Designing a minibinder against the copper chaperone PCu(A)C

This site on the copper chaperone PCu(A)C poses a mixed chemical problem. A binder has to cover nonpolar methionine, proline and alanine side chains while accommodating exposed backbone groups and charged residues, which are costly to take out of water without a partner.

Target sequence: MNKMISSLMIVLSLSIITQACSMSHDTDNITVYNPWIRLAPPNAPALGAFMEIHNNSNHDIKLLSANASGYKRLELHKTEYKNGMMKMIKQDFMPILAHNKLVLKPGSWHIMMINPELVPSEEEDVIIELVFSNDLSKTLHAKVSKDNMMNHHEY

Starting binder, 69 residues: QDYEKKLAELEKSLNKDGAINLAEVIQDIGDVFNFDLNDPEDFEEFKKQAKMYHDFYKKIEKEKKKKKQ

Predicted starting complex, target first:
């Protein structure tokens, strides 16, 4: 009653488990809609970037950082306006819960683009890289616009 | 509150030259500046930035209308 048959069944079981783990790496479950940058005067010290981030995965995701060429740095912020206080509160990350979205909009969650080398013109595309938890990343083309007009772009 | 009256006066002044929503200007500026509108020095700087953004946007809209004509 053969030890070789038992050993073969164990090896097959381990192979199946390994294959299932590999199938869980689907980074397409994060979708970014309508990225845009508010048009600002040429001497603006920083710009605001806005978008919707949808998490269609089964686990919570965090936006950890953002990068763009031609800016000193990008920071994650939430604006609060209360009793005449206009405050930007820097965030270490932005949470995007499983099967949910996070809306980055004027006066709320946003990406602050600090010290542009050149303030972009209206309708210009600016490349922004978003870095998420679990080594996920997305590259976006954010359109410079005066307001948050729908442009139906997704990334 | 005293800053709310000042804001209403600012909005009236800005709207003389074209329609603007001061709430949108506050959002635009509040996303890149920190202001305490109860502080007179901060309120004056806020007014300066609000007018600068308003005048810039009005110029851009005027340029767009000329292009459409």
């Amino acid at each position: 009653m053969n030890k070789m048959i038992s050993s073969l069944m164990i090896v097959l079981s381990l192979s199946i488990i390994t294959q299932a783990c590999s199938m869980s790496h689907d980074t397409d479950n994060i979708t970014v809609y309508n990225p845009w940058i508010r048009l600002a005067p040429p001497n603006a010290p920083a710009l605001g970037a806005f978008m919707e981030i949808h998490n269609n995965s089964n686990h919570d995701i965090k936006l950890l950082s953002a990068n763009a060429s031609g800016y000193k740095r990008l920071e994650l912020h939430k604006t609060e306006y209360k009793n005449g206080m206009m405050k930007m509160i820097k965030q270490d990350f932005m949470p995007i819960l499983a099967h949910n979205k996070l809306v980055l909009k004027p006066g709320s969650w946003h990406i602050m683009m600090i010290n542009p080398e050149l303030v972009p013109s209206e309708e210009e595309d600016v490349i922004i890289e978003l870095v998420f938890s679990n080594d996920l990343s997305k590259t976006l083309h954010a359109k410079v616009s005066k307001d948050n007009m729908m442009n139906h772009h997704e990334y | 509150q005293d800053y709310e009256k000042k804001l209403a006066e600012l909005e009236k002044s800005l709207n003389k030259d074209g329609a603007i929503n001061l709430a949108e200007v506050i959002q635009d500026i509040g996303d890149v500046f920190n202001f305490d509108l109860n502080d007179p020095e901060d309120f004056e700087e806020f007014k300066k930035q609000a007018k600068m953004y308003h005048d810039f946007y009005k110029k851009i809209e005027k340029e767009k209308k000329k292009k459409k004509q």

All structures and outcomes here are model-based predictions, untested by experiment. Each design edits the incumbent, the best binder so far, and is compared with it.

The binder is first altered by Ile26Leu, in helix 2. Its predicted grip on the target stays as it was. Both isomers lie against the target's Met86, so the position of the branch seems to matter little. The starting binder remains the incumbent.

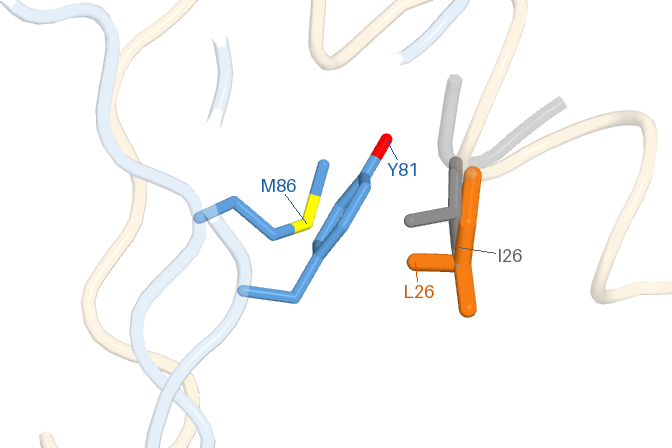
Ile26Leu near target Tyr81 and Met86, with the old side chain gray, the new one orange and target residues blue. In every panel, a dashed line is a polar contact in that particular model; the text goes by what most predictions agree on, which may be fewer bonds.

Compared with the incumbent, the design carrying Leu37Met shows no real change in predicted affinity. This loop residue gives up its contact with target Tyr81 but still rests on Gly84 and Met86. Its backbone hydrogen bond to Gly84, which needs no particular side chain, also survives. Leucine stays.

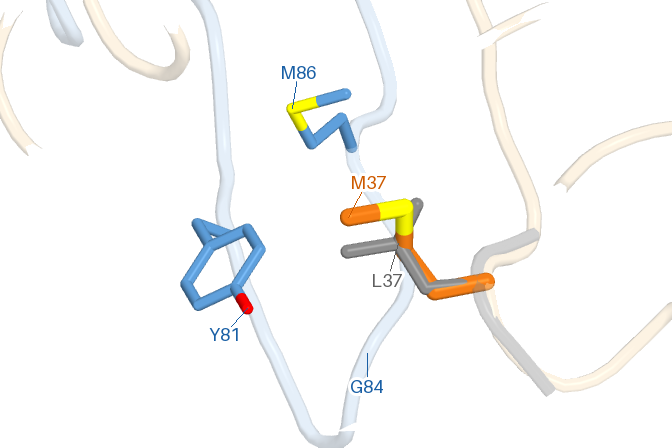
Leu37Met with target Tyr81, Gly84 and Met86.

According to the structural model, Gln27Ser in helix 2 leaves binding about the same. Glutamine lies against target Pro106 and Gly107, whereas the shorter serine hydrogen bonds to Arg38. One interaction may compensate for the other, and the edit is not kept.

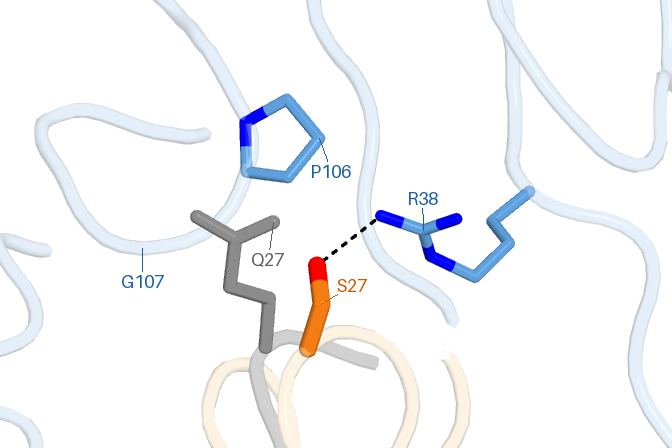
Gln27Ser with target Arg38, Pro106 and Gly107.

With Ile60Thr in helix 3, the target is predicted to be engaged about as well as before. Isoleucine packs against target Leu39, while the smaller, more polar threonine only grazes Leu39 and Glu122. The binder's Asp31 gains a salt bridge to target Arg38, possibly offsetting the loss. The incumbent stands.

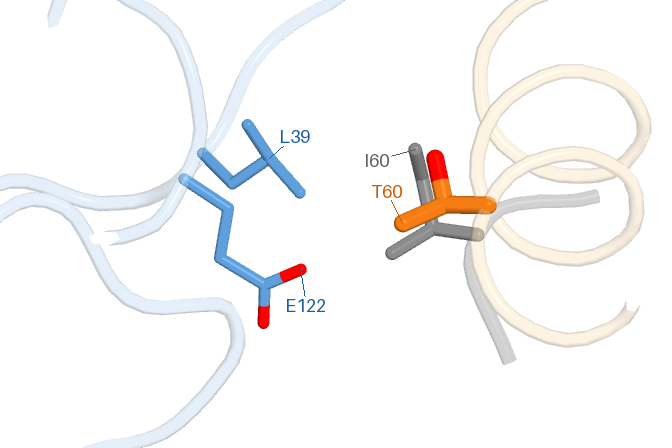
Ile60Thr with target Leu39 and Glu122.

The binder is next altered by Ile26Phe. Its modelled grip is essentially unchanged. The ring makes only glancing contact with target Met86, which suggests that close packing from this position contributes little. Isoleucine stays.

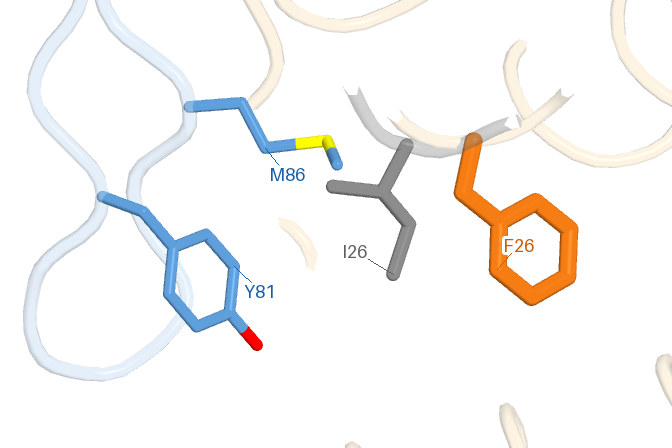
Ile26Phe with target Tyr81 and Met86.

Relative to the incumbent, the design carrying Phe56Ile in helix 3 shows a loss of predicted affinity. Phenylalanine spans target Leu39, Ala40, Pro41 and Pro42, but isoleucine reaches only the prolines. The binder's Phe35 and Phe46 also lose their packing on target Met86, and new contacts from binder Met52 and Ile60 do not make up the difference. A broad, flat ring probably covers this proline-rich loop better, so phenylalanine stays.

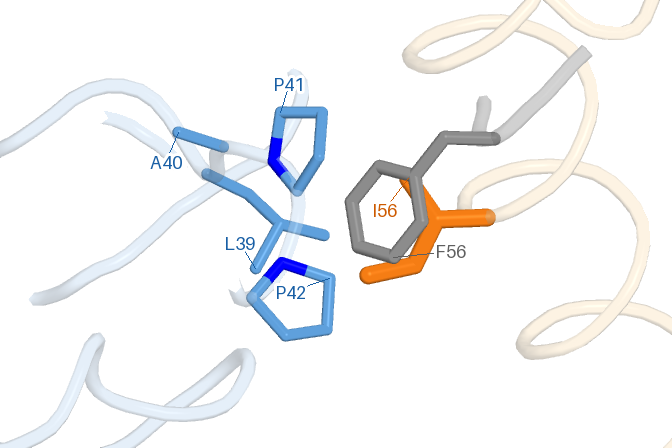
Phe56Ile with target Leu39, Ala40, Pro41 and Pro42.

In the model, Val32Trp, Tyr53Leu and Phe56Thr together decrease binding greatly. The design has no reliable placement on the target, so its new contacts cannot be read. In the incumbent, Val32 sits against target Ala46 and Leu47, and both aromatic residues cover the loop around Pro41. Crowding at the first spot and lost coverage at the second are plausible causes, but no single edit can be blamed. The design is set aside.

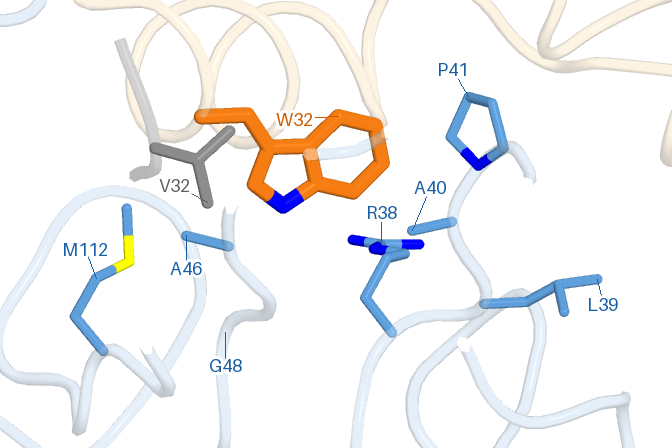
Val32Trp with target Arg38, Leu39, Ala40, Pro41, Ala46, Gly48 and Met112.

With Tyr53Leu alone, in helix 3, predicted engagement matches the incumbent's. Leucine keeps the contact with target Pro41 but loses Ala40. Elsewhere, binder Ile26 reaches target Tyr81 and binder Val32 leaves target Ala46. The preceding loss therefore seems to require one or both of the other edits. Tyrosine is retained.

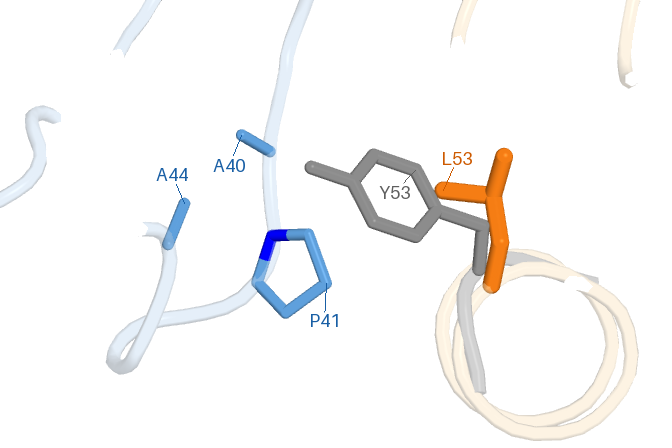
Tyr53Leu with target Ala40, Pro41 and Ala44.

The binder is altered by Phe46Tyr, also in helix 3. Its predicted grip loosens. Either ring packs against target Met86, so the contacts do not explain the loss. The added hydroxyl may be poorly accommodated in nonpolar surroundings. The edit is dropped.

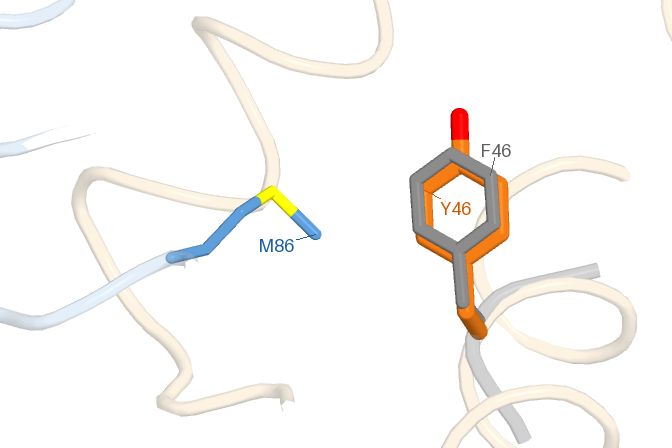
Phe46Tyr with target Met86.

Against the incumbent, the design carrying Tyr53Trp shows a gain in predicted affinity. Tryptophan meets the same target residues as tyrosine, Ala40 and Pro41, and its larger ring system may cover them more fully, although leucine's neutral result argues against a simple size rule. Binder Asn34 also gains packing on target Met88, while binder Gln27 leaves target Gly107. This design becomes the incumbent.

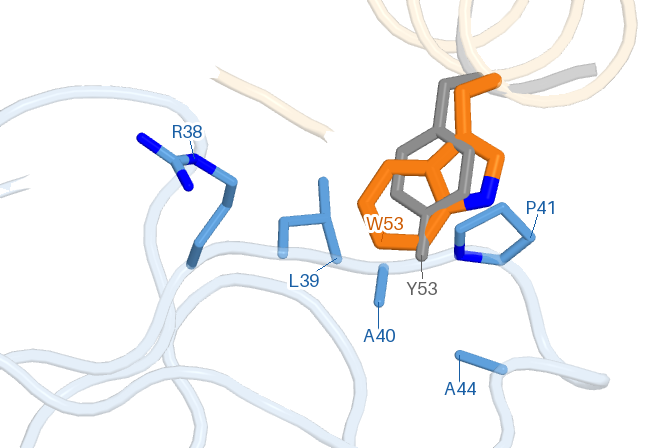
Tyr53Trp with target Arg38, Leu39, Ala40, Pro41 and Ala44.

According to the model, Asn21Ser, Asp28Ala and Asn34Ser together increase binding. Loop position 21 has no persistent target contact before or after. In helix 2, Asp28 has salt bridges to target Arg38 and Lys146 and a backbone hydrogen bond to Arg38, whereas alanine simply packs against that arginine. Loop residue Ser34 keeps asparagine's hydrogen bond to the target's Met88 backbone, without the packing. Binder Val32 gains contact with target Leu47, and binder Asp31 loses target Thr79, Pro106 and Gly107.

Exposed salt bridges often barely repay the cost of shedding water, which may be why these are dispensable, but no edit can be credited separately. All three pass into the new incumbent.

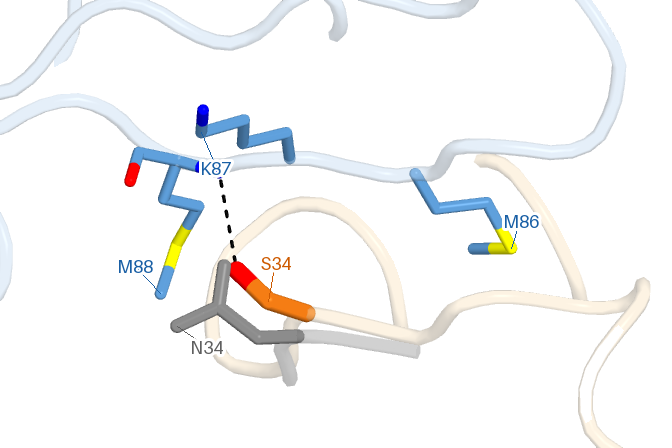
Asn34Ser with target Met86, Lys87 and Met88.

With Met52Lys in helix 3, the target is engaged about equally well in the prediction. Both side chains merely brush target Asn43, so the charge can probably stay in water. Binder Asp31 trades its salt bridge with target Arg38 for contacts with Thr79, Pro106 and Gly107. Methionine stays.

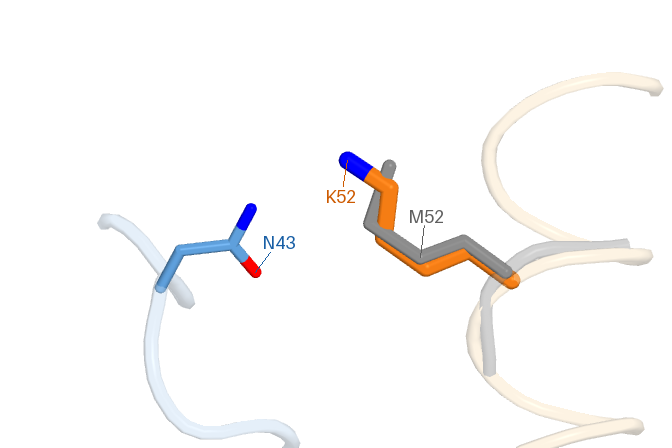
Met52Lys with target Asn43.

The binder is altered by Phe33Trp, Ser34Val and Phe56Tyr. Its computed grip holds steady. In the binder's loop, Trp33 leaves target Pro45 and only skims Met86 and Met88, while Val34 replaces the hydrogen bond to Met88 with packing. Tyr56 preserves phenylalanine's coverage of target Leu39 through Pro42, consistent with a preference for a ring. Other binder residues shift off target Met86 or onto Tyr81 and Gly48. Gains and losses may cancel, and none of the edits is kept.

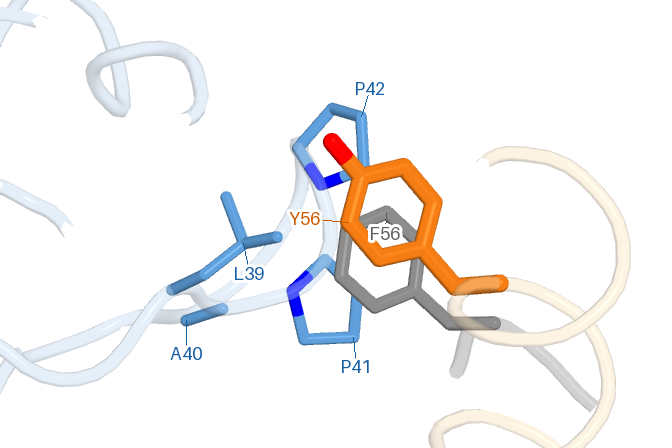
Phe56Tyr with target Leu39, Ala40, Pro41 and Pro42.

Compared with the incumbent, the design carrying Tyr3Trp, Gln27Ser and Asp36Asn shows similar predicted affinity. In helix 1, Trp3 still lies on target Asn83 and Gly84 but lacks tyrosine's hydrogen bond to the Gly84 backbone. Ser27 exchanges packing on target Pro106 for hydrogen bonding to Arg38. Loop residue Asn36 rests on target Met85 as aspartate does, so that contact appears not to need a charge. The incumbent stands.

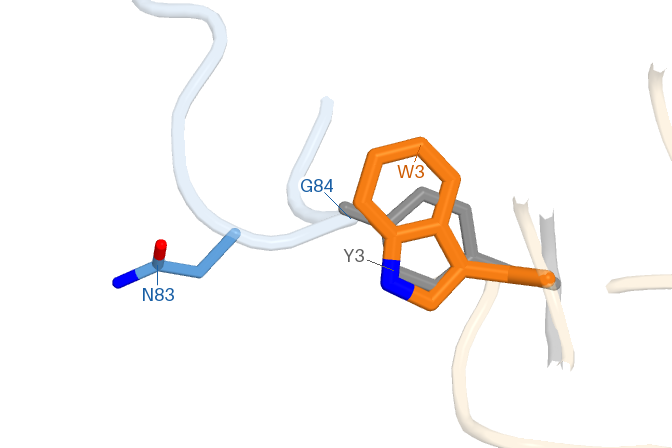
Tyr3Trp with target Asn83 and Gly84.

In the structural model, Ser34Ile leaves binding largely unaffected. Isoleucine cannot make serine's hydrogen bond to the target's Met88 backbone and instead leans on Lys87. Binder Asp31 regains target Thr79, Pro106 and Gly107, while binder Ile26 leaves target Met86. The hydrogen bond looks replaceable, but serine stays.

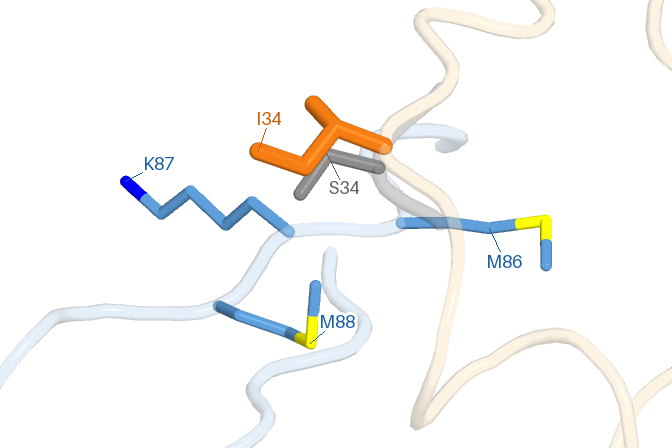
Ser34Ile with target Met86, Lys87 and Met88.

With Gln27Glu in place, predicted engagement is on a par with the incumbent's. Glutamate keeps the contact with target Pro106 and adds a salt bridge to Arg38. Binder Asp31 loses its own bridge to that arginine and turns to target Thr79, Pro106 and Gly107, so the arginine may simply have swapped partners. The edit is not kept.

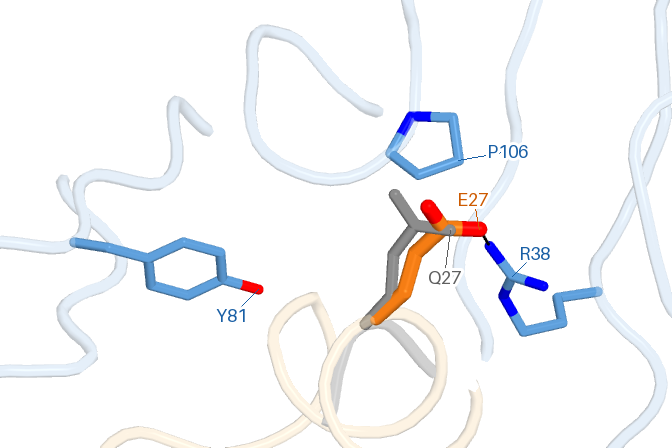
Gln27Glu with target Arg38, Tyr81 and Pro106.

The best design overall carries Asn21Ser, Asp28Ala, Asn34Ser and Tyr53Trp. It is predicted to bind far better than the starting binder, with a confidently modelled interface.

Final sequence: QDYEKKLAELEKSLNKDGAISLAEVIQAIGDVFSFDLNDPEDFEEFKKQAKMWHDFYKKIEKEKKKKKQ

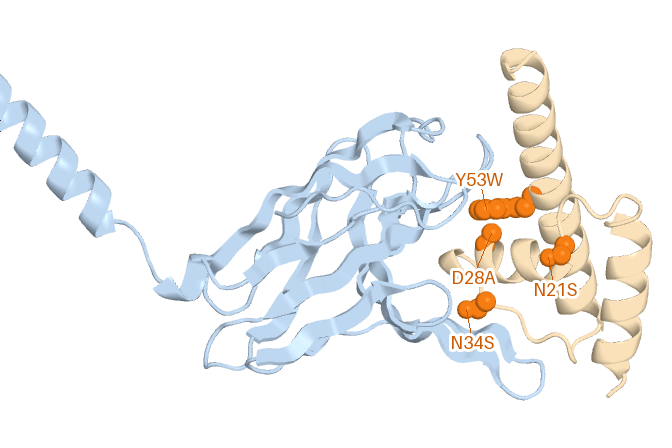
The final complex, with the target pale blue, the binder pale orange and the side chains that differ from the start as orange spheres.

The predictions favor aromatic coverage of the target's Leu39 to Pro42 loop, with tryptophan at binder position 53 and a ring at 56, alongside the unvaried Tyr57. At target Met86 they favor phenylalanine over tyrosine at binder position 46. Nearby, the backbones of binder Phe35 and Leu37 hydrogen bond to target Met86 and Gly84, a pairing present in both the starting and final models. Against target Arg38, the favored arrangement has a small Ala28 and an acidic Asp31, although the alanine is supported only in combination with Ser21 and Ser34.

Binder positions 26, 27, 34, 37, 52 and 60 tolerate the substitutions tried, and offering target Arg38 another acid brings no predicted gain. The changes to avoid are isoleucine at 56, a hydroxyl on the ring at 46, and the combination of a bulky residue at 32 with the loss of both rings at 53 and 56.